Researcher: The binder covers a helix, stretches of loop and nearby strands on a DUF192 domain-containing protein from Alphaproteobacteria. It is an antibody Fv.

The target sequence: MQRVAVAFVVMLTASLSATAAEVQPLEIVTKSGVHVFSVEMAKTEQERATGLMYRKELAEGRGMLFDFSPEQQVSMWMKNTFIPLDMIFIRSDGRILRIAENTEPHSEKIISSGGLAKGVLEVIGGTARKYGIQAGDRVAHPLFGTR

The starting design: VH: EVQLVESGGGLVQPGGSLRLSCAASGFTLSFYWMNWVRQAPGKGLEWVGEIKNKEDGYTTHYAESVKGRFTISRDDSKNSLYLQMNSLKTEDTAVYYCARLTHIVGRVIGGIGSLDPWGQGTTVTVSS VL: DIVMTQTPLSLSVTPGQPASISCKSSQSLVNKHGFTLLNWVLQKPGQSPQRLIYEVSNRFSGVPDRFSGSGSGTDFTLKISRVEAEDVGVYYCMQSLEPPTFGQGTKLEIK

This is the structural model for those sequences.
Amino acid sequence: MQRVAVAFVVMLTASLSATAAEVQPLEIVTKSGVHVFSVEMAKTEQERATGLMYRKELAEGRGMLFDFSPEQQVSMWMKNTFIPLDMIFIRSDGRILRIAENTEPHSEKIISSGGLAKGVLEVIGGTARKYGIQAGDRVAHPLFGTR
Amino acid sequence: EVQLVESGGGLVQPGGSLRLSCAASGFTLSFYWMNWVRQAPGKGLEWVGEIKNKEDGYTTHYAESVKGRFTISRDDSKNSLYLQMNSLKTEDTAVYYCARLTHIVGRVIGGIGSLDPWGQGTTVTVSS
Amino acid sequence: DIVMTQTPLSLSVTPGQPASISCKSSQSLVNKHGFTLLNWVLQKPGQSPQRLIYEVSNRFSGVPDRFSGSGSGTDFTLKISRVEAEDVGVYYCMQSLEPPTFGQGTKLEIK
Repeated sequence: MQRVAVAFVVMLTASLSATAAEVQPLEIVTKSGVHVFSVEMAKTEQERATGLMYRKELAEGRGMLFDFSPEQQVSMWMKNTFIPLDMIFIRSDGRILRIAENTEPHSEKIISSGGLAKGVLEVIGGTARKYGIQAGDRVAHPLFGTR
Repeated sequence: EVQLVESGGGLVQPGGSLRLSCAASGFTLSFYWMNWVRQAPGKGLEWVGEIKNKEDGYTTHYAESVKGRFTISRDDSKNSLYLQMNSLKTEDTAVYYCARLTHIVGRVIGGIGSLDPWGQGTTVTVSS
Repeated sequence: DIVMTQTPLSLSVTPGQPASISCKSSQSLVNKHGFTLLNWVLQKPGQSPQRLIYEVSNRFSGVPDRFSGSGSGTDFTLKISRVEAEDVGVYYCMQSLEPPTFGQGTKLEIK
């Protein structure tokens, strides 16, 4: 009923809440095992510009994967971002280049990749420490050609 | 890929007019301030003018040397930037570049305060 | 207008040797957020200008790590640790705290 022409009318309900949510599985291979995340994709300039701004919470196991194709030096900050995040900078081959742990909400300090990154994974602050995620660990996701 | 392409240059007599165009692709023009920069033969880079984005009111500023003669406009829906040049003088002879002023766009810091990209340039020759 | 002064205006370097270019602004380039809006631009022979360094010291993608920028306030420096043939061109410093202005340019040549 409210799903009249589900392909057609679902756009109406999607436009109310889920317009940005392309969600995909992502795995990180660490010494302690394989850790799985469900990530929103930020592929367009608008989506990357917004990122996780204004979010009041981010569940463990969730995150956002920023697509910065092609590989480039990436710099970001925590402006208008209310929750602490780990920023995980990922090379084109899926290896973690650098992790900025537990970034300060609202901070306008520049956080740079320190090298060429194809993606940035943002997860709730403290995740990298909890799971033992380190530079050099491999991320499995189609963006990096690793899954 | 992020790209700017200028067009509309040519030969014009002193006192004449030309309208240059700059086509943008690979980025959201409406986020950015845009600039015209010129380079006279054998000389360095000279800023000509800027036009701000919609958020900053589309305001314009010009180098003293062109103020009152040149007008910058933009059409964000067409991803296009324009330079109307009137009352041209021989000293306006130059290669004209459009260039995007990079600045922070939300969460992403993309080369704050630099000019990137630049177009390939279009040549304006003012002579009799 | 903010005046940008480069020295030297011309520089001839033996391949493999370092190069240093100085840029001085007529006033501080620090904006209200604490960013120093000093940039370096390279124009290779026959080409349009291209980005090199933003915010004093940050290299753009594709810029070799032999390029480094430094400075603060009004005094800035671009260094090339070992000059290569591909580094030939004219280097400009540029401020963007206000409407952009450029230094006079420094022509780098290989001798």

Modeller: Every structure and binding outcome here is computed, and none is measured. Numbering runs sequentially along each chain, without an antibody scheme. Binder residues carry VH or VL; all others are the target's. Each candidate is built on and compared with the reference, the best design so far.

Researcher: Is proline in place of VH Val105, in CDR-H3, deleterious to binding?

Modeller: Yes, it is predicted to be deleterious. Either residue only grazes Ala49, but the binder shifts. VH Ile104 gains packing on Glu45, Gln46 and Ala49, while VH Thr28 and VH Tyr32 each lose a hydrogen bond to Glu45. Proline's rigid backbone may redirect the loop.

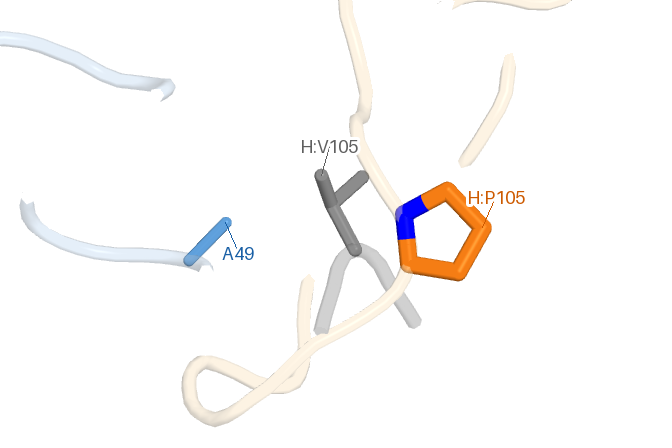
Proline (orange) in place of VH Val105 (gray), with target Ala49 (blue). Dashes in these pictures mark polar contacts in a single prediction; only those that persist from model to model count as bonds in the text.

Researcher: What is the expected effect of serine, leucine and tyrosine in place of VH Leu101, VH Gly110 and VH Gly111, respectively?

Modeller: They are expected to enhance binding, and this becomes the reference. Neither CDR-H3 glycine has a stable contact, whereas the leucine packs against Phe68, Gln72 and Val74, and the tyrosine lies against Gln72 and hydrogen-bonds to it. The serine makes no lasting contact. The binder shifts, and VH Ile109 leaves Trp77. Covering hydrophobic surface plausibly helps, though no substitution is isolated.

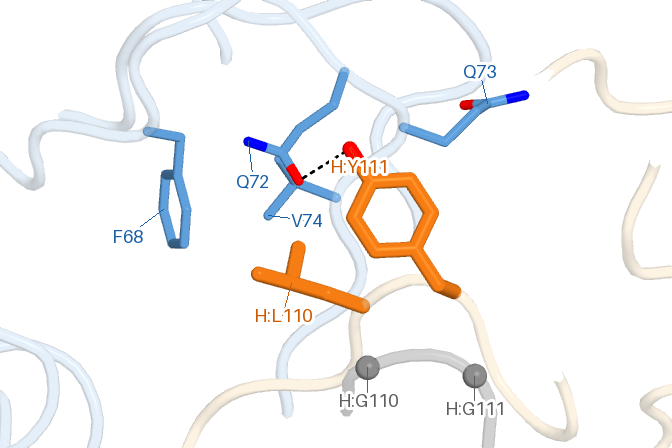
Leucine and tyrosine in place of VH Gly110 and VH Gly111, with target Phe68, Gln72, Gln73 and Val74.

Researcher: True or false: aspartate in place of VH Glu55, in CDR-H2, changes binding very little.

Modeller: False; predicted binding deteriorates sharply. Aspartate keeps the charge on a shorter side chain. Neither residue steadily touches the target in this comparison, and VL Tyr54 and VL Asn58 gain packing on Gln73, so the contacts do not explain the loss.

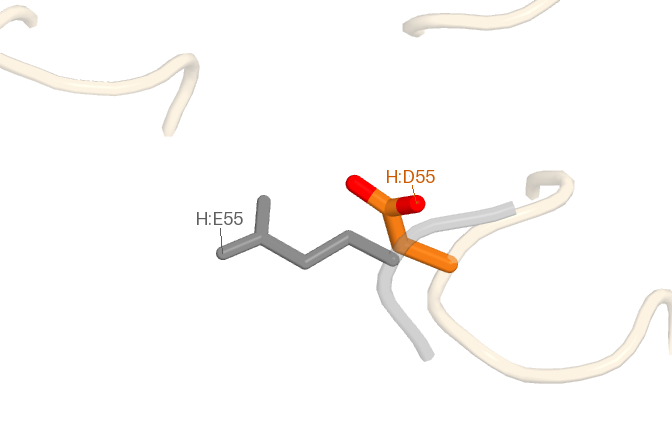
Aspartate in place of VH Glu55, with no target residue close enough to show.

Researcher: With leucine in place of VH Val105 and phenylalanine in place of VL His33, is affinity gained or lost?

Modeller: Much predicted affinity is lost. The leucine reaches Glu45, and the phenylalanine, in CDR-L1, keeps histidine's packing on Trp77 and Ile110. VH Ile109 regains Trp77, but VH Phe31 loses Glu45, and VH Leu110 loses Phe68 and Val74. The added bulk may disturb packing elsewhere.

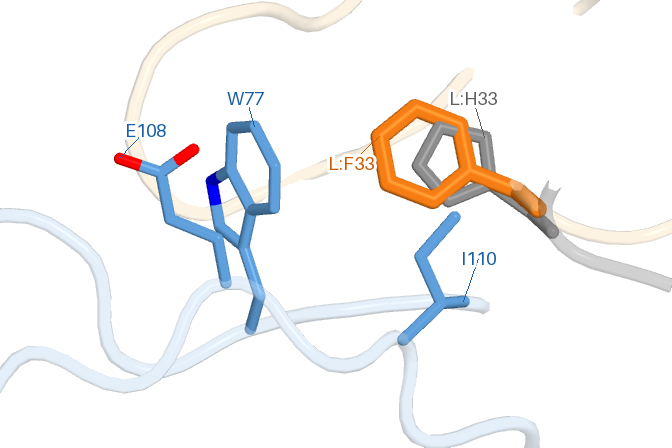
Phenylalanine in place of VL His33, with target Trp77, Glu108 and Ile110.

Researcher: Is asparagine in place of VH His103 deleterious?

Modeller: No; it is predicted to be advantageous and joins the reference. Neither side chain at this CDR-H3 position holds a target contact, leaving the gain unexplained. The smaller polar residue might suit the loop's shape.

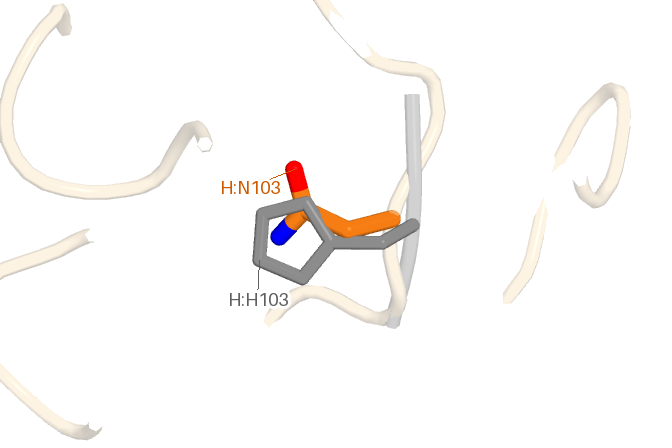
Asparagine in place of VH His103, with no target residue close enough to show.

Researcher: What should I expect from phenylalanine in place of VH Arg107, leucine in place of VH Tyr111 and tyrosine in place of VL Phe35?

Modeller: Binding is expected to diminish greatly. In the reference, the arginine forms a salt bridge with Glu122, hydrogen-bonds to Thr81 and the Trp77 backbone, and packs against Ala49, Met53, Met76 and Trp77. VH Tyr111 holds Gln72, and VL Phe35 meets Ile110. The candidate cannot be placed reliably, perhaps partly because phenylalanine lacks arginine's charge and side-chain hydrogen-bond donors.

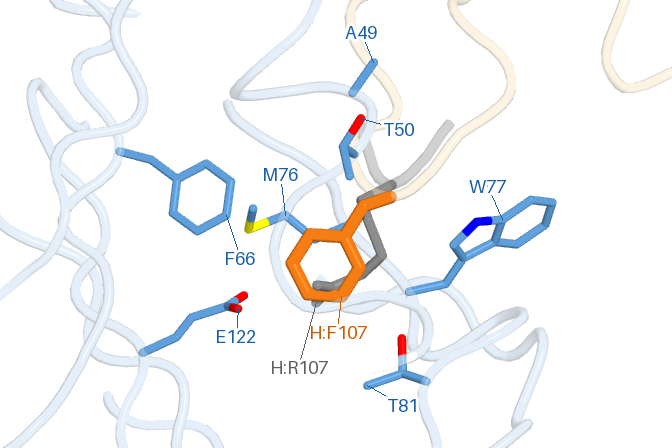
Phenylalanine in place of VH Arg107, with target residues including Trp77, Thr81 and Glu122.

Researcher: True or false: binding changes little with asparagine in place of VH Arg107, aspartate in place of VH Val108 and leucine in place of VL His33.

Modeller: False; modelled binding deteriorates severely. No dependable arrangement emerges, so the new contacts are unknown. Asparagine is short and uncharged, aspartate puts charge where valine meets Arg48 and Phe68, and leucine removes a ring beside Trp77. Any could contribute.

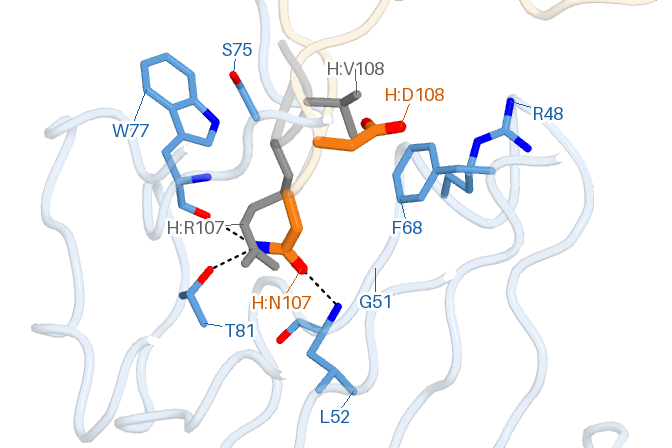
Asparagine and aspartate in place of VH Arg107 and VH Val108, with target residues including Arg48, Phe68 and Trp77.

Researcher: Does glycine in place of VH Trp33 gain or lose affinity?

Modeller: Neither; predicted affinity is about unchanged, and the reference stays. This CDR-H1 position has no persistent target contact either way, which may be why the large ring is dispensable.

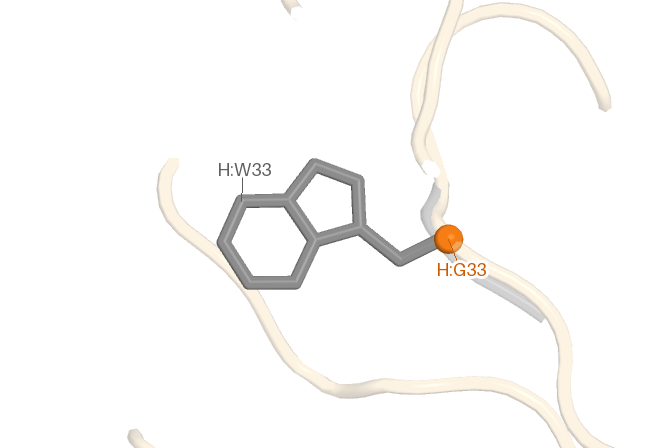
Glycine in place of VH Trp33, with no target residue close enough to show.

Researcher: Is glycine in place of VH Trp33 deleterious together with histidine in place of VH Thr102?

Modeller: No; the pair is predicted to be advantageous, and both enter the reference. Neither position steadily engages the target before or after, and VH Ile109 loses Ile110, so contacts offer no explanation. Since glycine alone is neutral, the histidine probably matters, by itself or through the pairing.

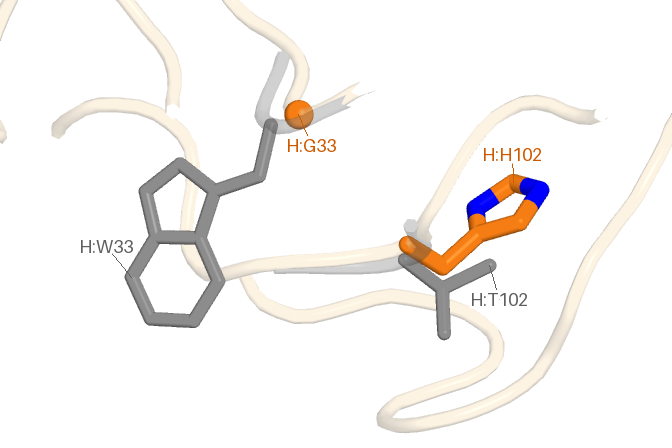
Glycine and histidine in place of VH Trp33 and VH Thr102, with no target residue close enough to show.

Researcher: What is the expected effect of proline in place of VH Val105, tyrosine in place of VH Arg107 and leucine in place of VH Ile109?

Modeller: They are expected to diminish binding greatly. The binder's placement becomes uncertain. Tyrosine cannot reproduce the salt bridge to Glu122, proline is already unfavorable alone, and leucine alters the branching beside Ser75 and Met76. Their shares cannot be separated.

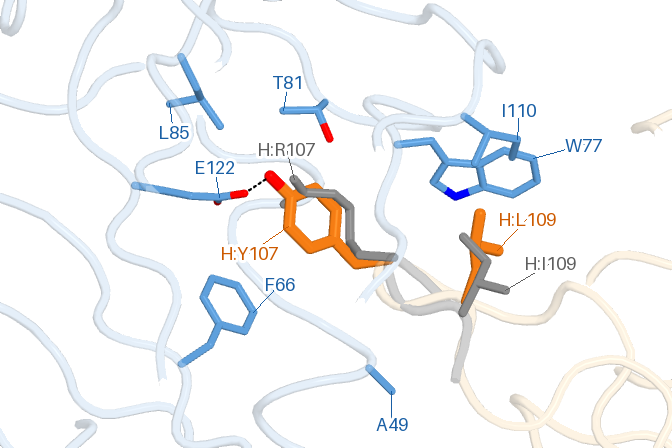
Tyrosine and leucine in place of VH Arg107 and VH Ile109, with target residues including Trp77, Ile110 and Glu122.

Researcher: True or false: tyrosine in place of VH Ile109 and tryptophan in place of VH Leu110 change binding very little.

Modeller: False; computed binding deteriorates sharply. The tyrosine keeps Ser75 but loses Met76, and the tryptophan trades Val74 for Arg48. VH Arg107 stops packing against Trp77, and VH Tyr111 loses its Gln72 hydrogen bond. The rings may be too bulky for this stretch.

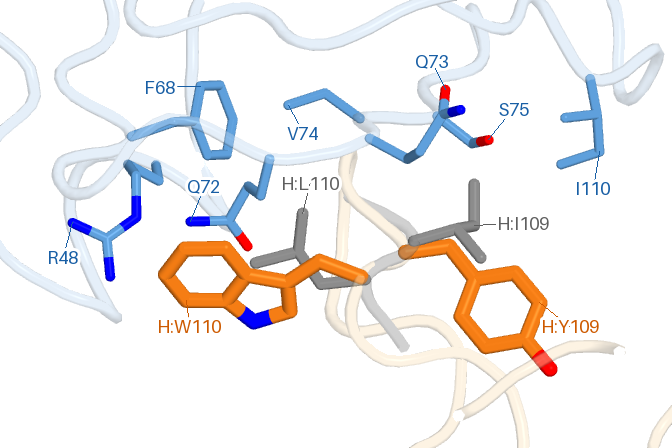
Tyrosine and tryptophan in place of VH Ile109 and VH Leu110, with target residues including Arg48, Phe68 and Ser75.

Researcher: With valine in place of VH Arg107 and aspartate in place of VH Tyr111, does the candidate gain or lose affinity?

Modeller: It loses predicted affinity. Valine preserves the backbone-to-backbone hydrogen bonds with Ala49 and Trp77, but packs only against Met53 and gives up Thr81 and Glu122. Aspartate scarcely reaches Gln72. The reference's salt bridge between VH Glu55 and Lys79 also goes. Both replacements seem too short.

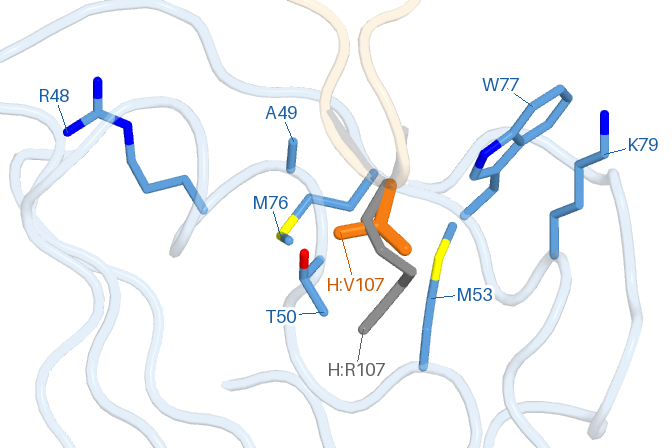
Valine in place of VH Arg107, with target residues including Ala49, Met53 and Trp77.

Researcher: Are leucine in place of VH Ile109, proline in place of VH Tyr111 and tyrosine in place of VL His33 deleterious?

Modeller: Yes, strongly so in the prediction. The leucine adds Trp77 and Ile110, and the new tyrosine keeps histidine's partners. But proline abandons Gln72, VH Leu110 loses Phe68 and Gln72, and VH Arg107 loses its Trp77 packing. Those losses appear to outweigh the additions.

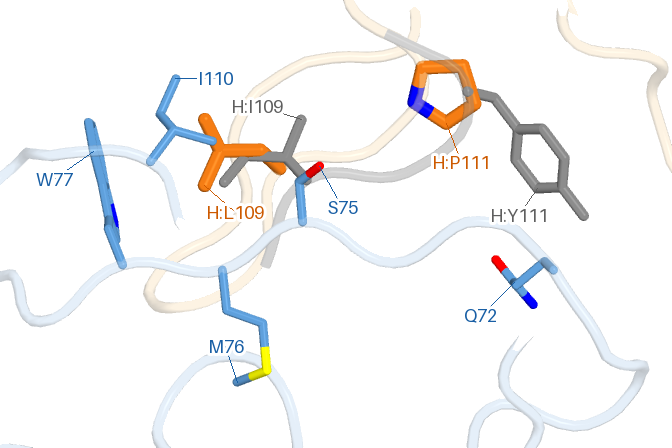
Leucine and proline in place of VH Ile109 and VH Tyr111, with target residues including Gln72, Trp77 and Ile110.

Researcher: What should I expect from tyrosine in place of VH Ile104, leucine in place of VH Ile109 and serine in place of VH Leu110?

Modeller: Binding is expected to diminish greatly. The tyrosine still rests on Trp77, and the new leucine again adds Trp77 and Ile110. Serine hydrogen-bonds to Gln72 but surrenders the packing on Phe68, Gln72 and Val74, probably a poor exchange on a largely hydrophobic patch.

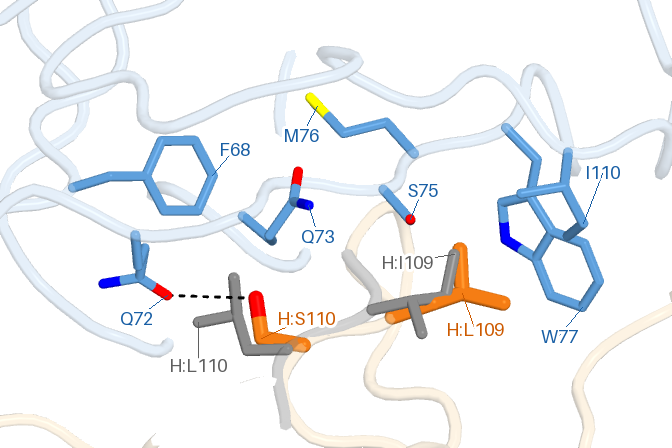
Leucine and serine in place of VH Ile109 and VH Leu110, with target residues including Phe68, Gln72 and Trp77.

Researcher: True or false: binding changes little with isoleucine in place of VH Phe31, valine in place of VH Ile109 and phenylalanine in place of VL Tyr54.

Modeller: False; predicted binding deteriorates. The isoleucine keeps Glu45 but loses Gln46 and Ala49 on the helix, valine loses Met76, and VH Thr28 loses a hydrogen bond to Glu45. Either ring at the VL framework position just brushes Gln73. The smaller VH side chains may leave gaps.

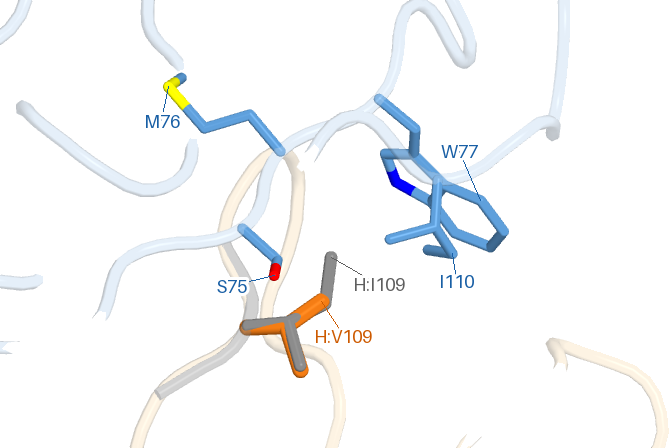
Valine in place of VH Ile109, with target Ser75, Met76, Trp77 and Ile110.

Researcher: Is affinity gained or lost with lysine in place of VH Phe31, isoleucine in place of VH Arg107 and threonine in place of VL Tyr54?

Modeller: Predicted affinity falls steeply. Lysine only skims Gln46, and threonine has no stable contact. Isoleucine packs against Thr50, Met53, Phe66, Met76 and Trp77, but lacks arginine's bonds to Thr81 and Glu122. VH Thr28 and VH Tyr111 also lose their hydrogen bonds to the target. New packing, including some on Ile110 and Gln73, apparently cannot compensate.

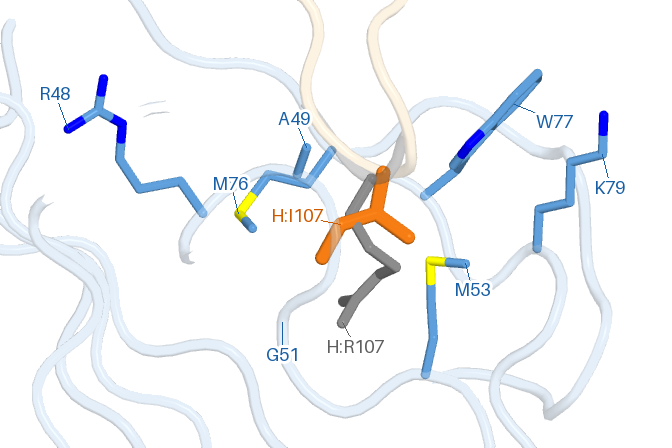
Isoleucine in place of VH Arg107, with target residues including Met53, Met76 and Trp77.

Researcher: Which design is best overall?

Modeller: The one carrying Gly33, Ser101, His102, Asn103, Leu110 and Tyr111, all in VH, with VL unchanged. It is predicted to bind far better than the start, and its interface is modelled with confidence.

Its sequence: VH: EVQLVESGGGLVQPGGSLRLSCAASGFTLSFYGMNWVRQAPGKGLEWVGEIKNKEDGYTTHYAESVKGRFTISRDDSKNSLYLQMNSLKTEDTAVYYCARSHNIVGRVILYIGSLDPWGQGTTVTVSS VL: DIVMTQTPLSLSVTPGQPASISCKSSQSLVNKHGFTLLNWVLQKPGQSPQRLIYEVSNRFSGVPDRFSGSGSGTDFTLKISRVEAEDVGVYYCMQSLEPPTFGQGTKLEIK

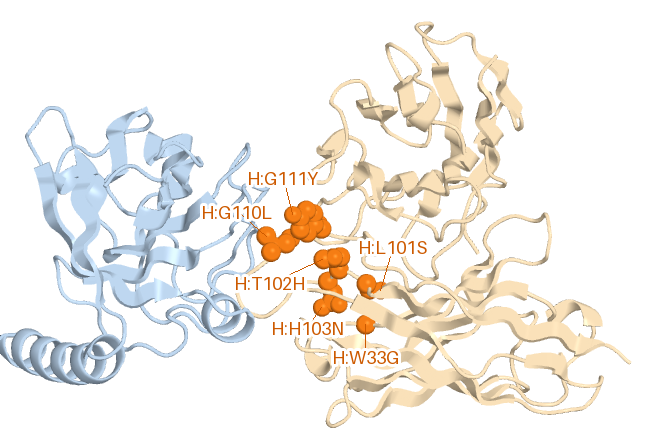
The final complex, with the target pale blue, the binder pale orange and the substituted side chains as orange spheres.

Researcher: What does this target want from a binder?

Modeller: The predictions favor a CDR-H3 whose backbone hydrogen-bonds to Ala49, Ser75 and Trp77, with VH Arg107 supplying the length and charge to reach Glu122. Beside it, they favor medium-sized hydrophobic side chains: VH Val108 against Arg48 and Phe68, VH Ile109 against Ser75 and Met76, and VH Leu110 across Phe68 and Val74. VH Tyr111 offers Gln72 a ring and a hydrogen bond.

Around this core, VH Phe31 covers the helix, VH Thr28 and VH Tyr32 hydrogen-bond to Glu45, VH Glu55 pairs with Lys79, and the rings of VL His33 and VL Phe35 meet target Ile110. VH His102 and VH Asn103 seem worth keeping despite lacking steady contacts.

The predictions disfavor proline in place of VH Val105 and aspartate in place of VH Glu55. Every candidate replacing VH Arg107, VH Ile109, VH Leu110 or VH Tyr111 also fares worse, though always with other substitutions present. Extra packing is best avoided when it costs the contacts these residues already make.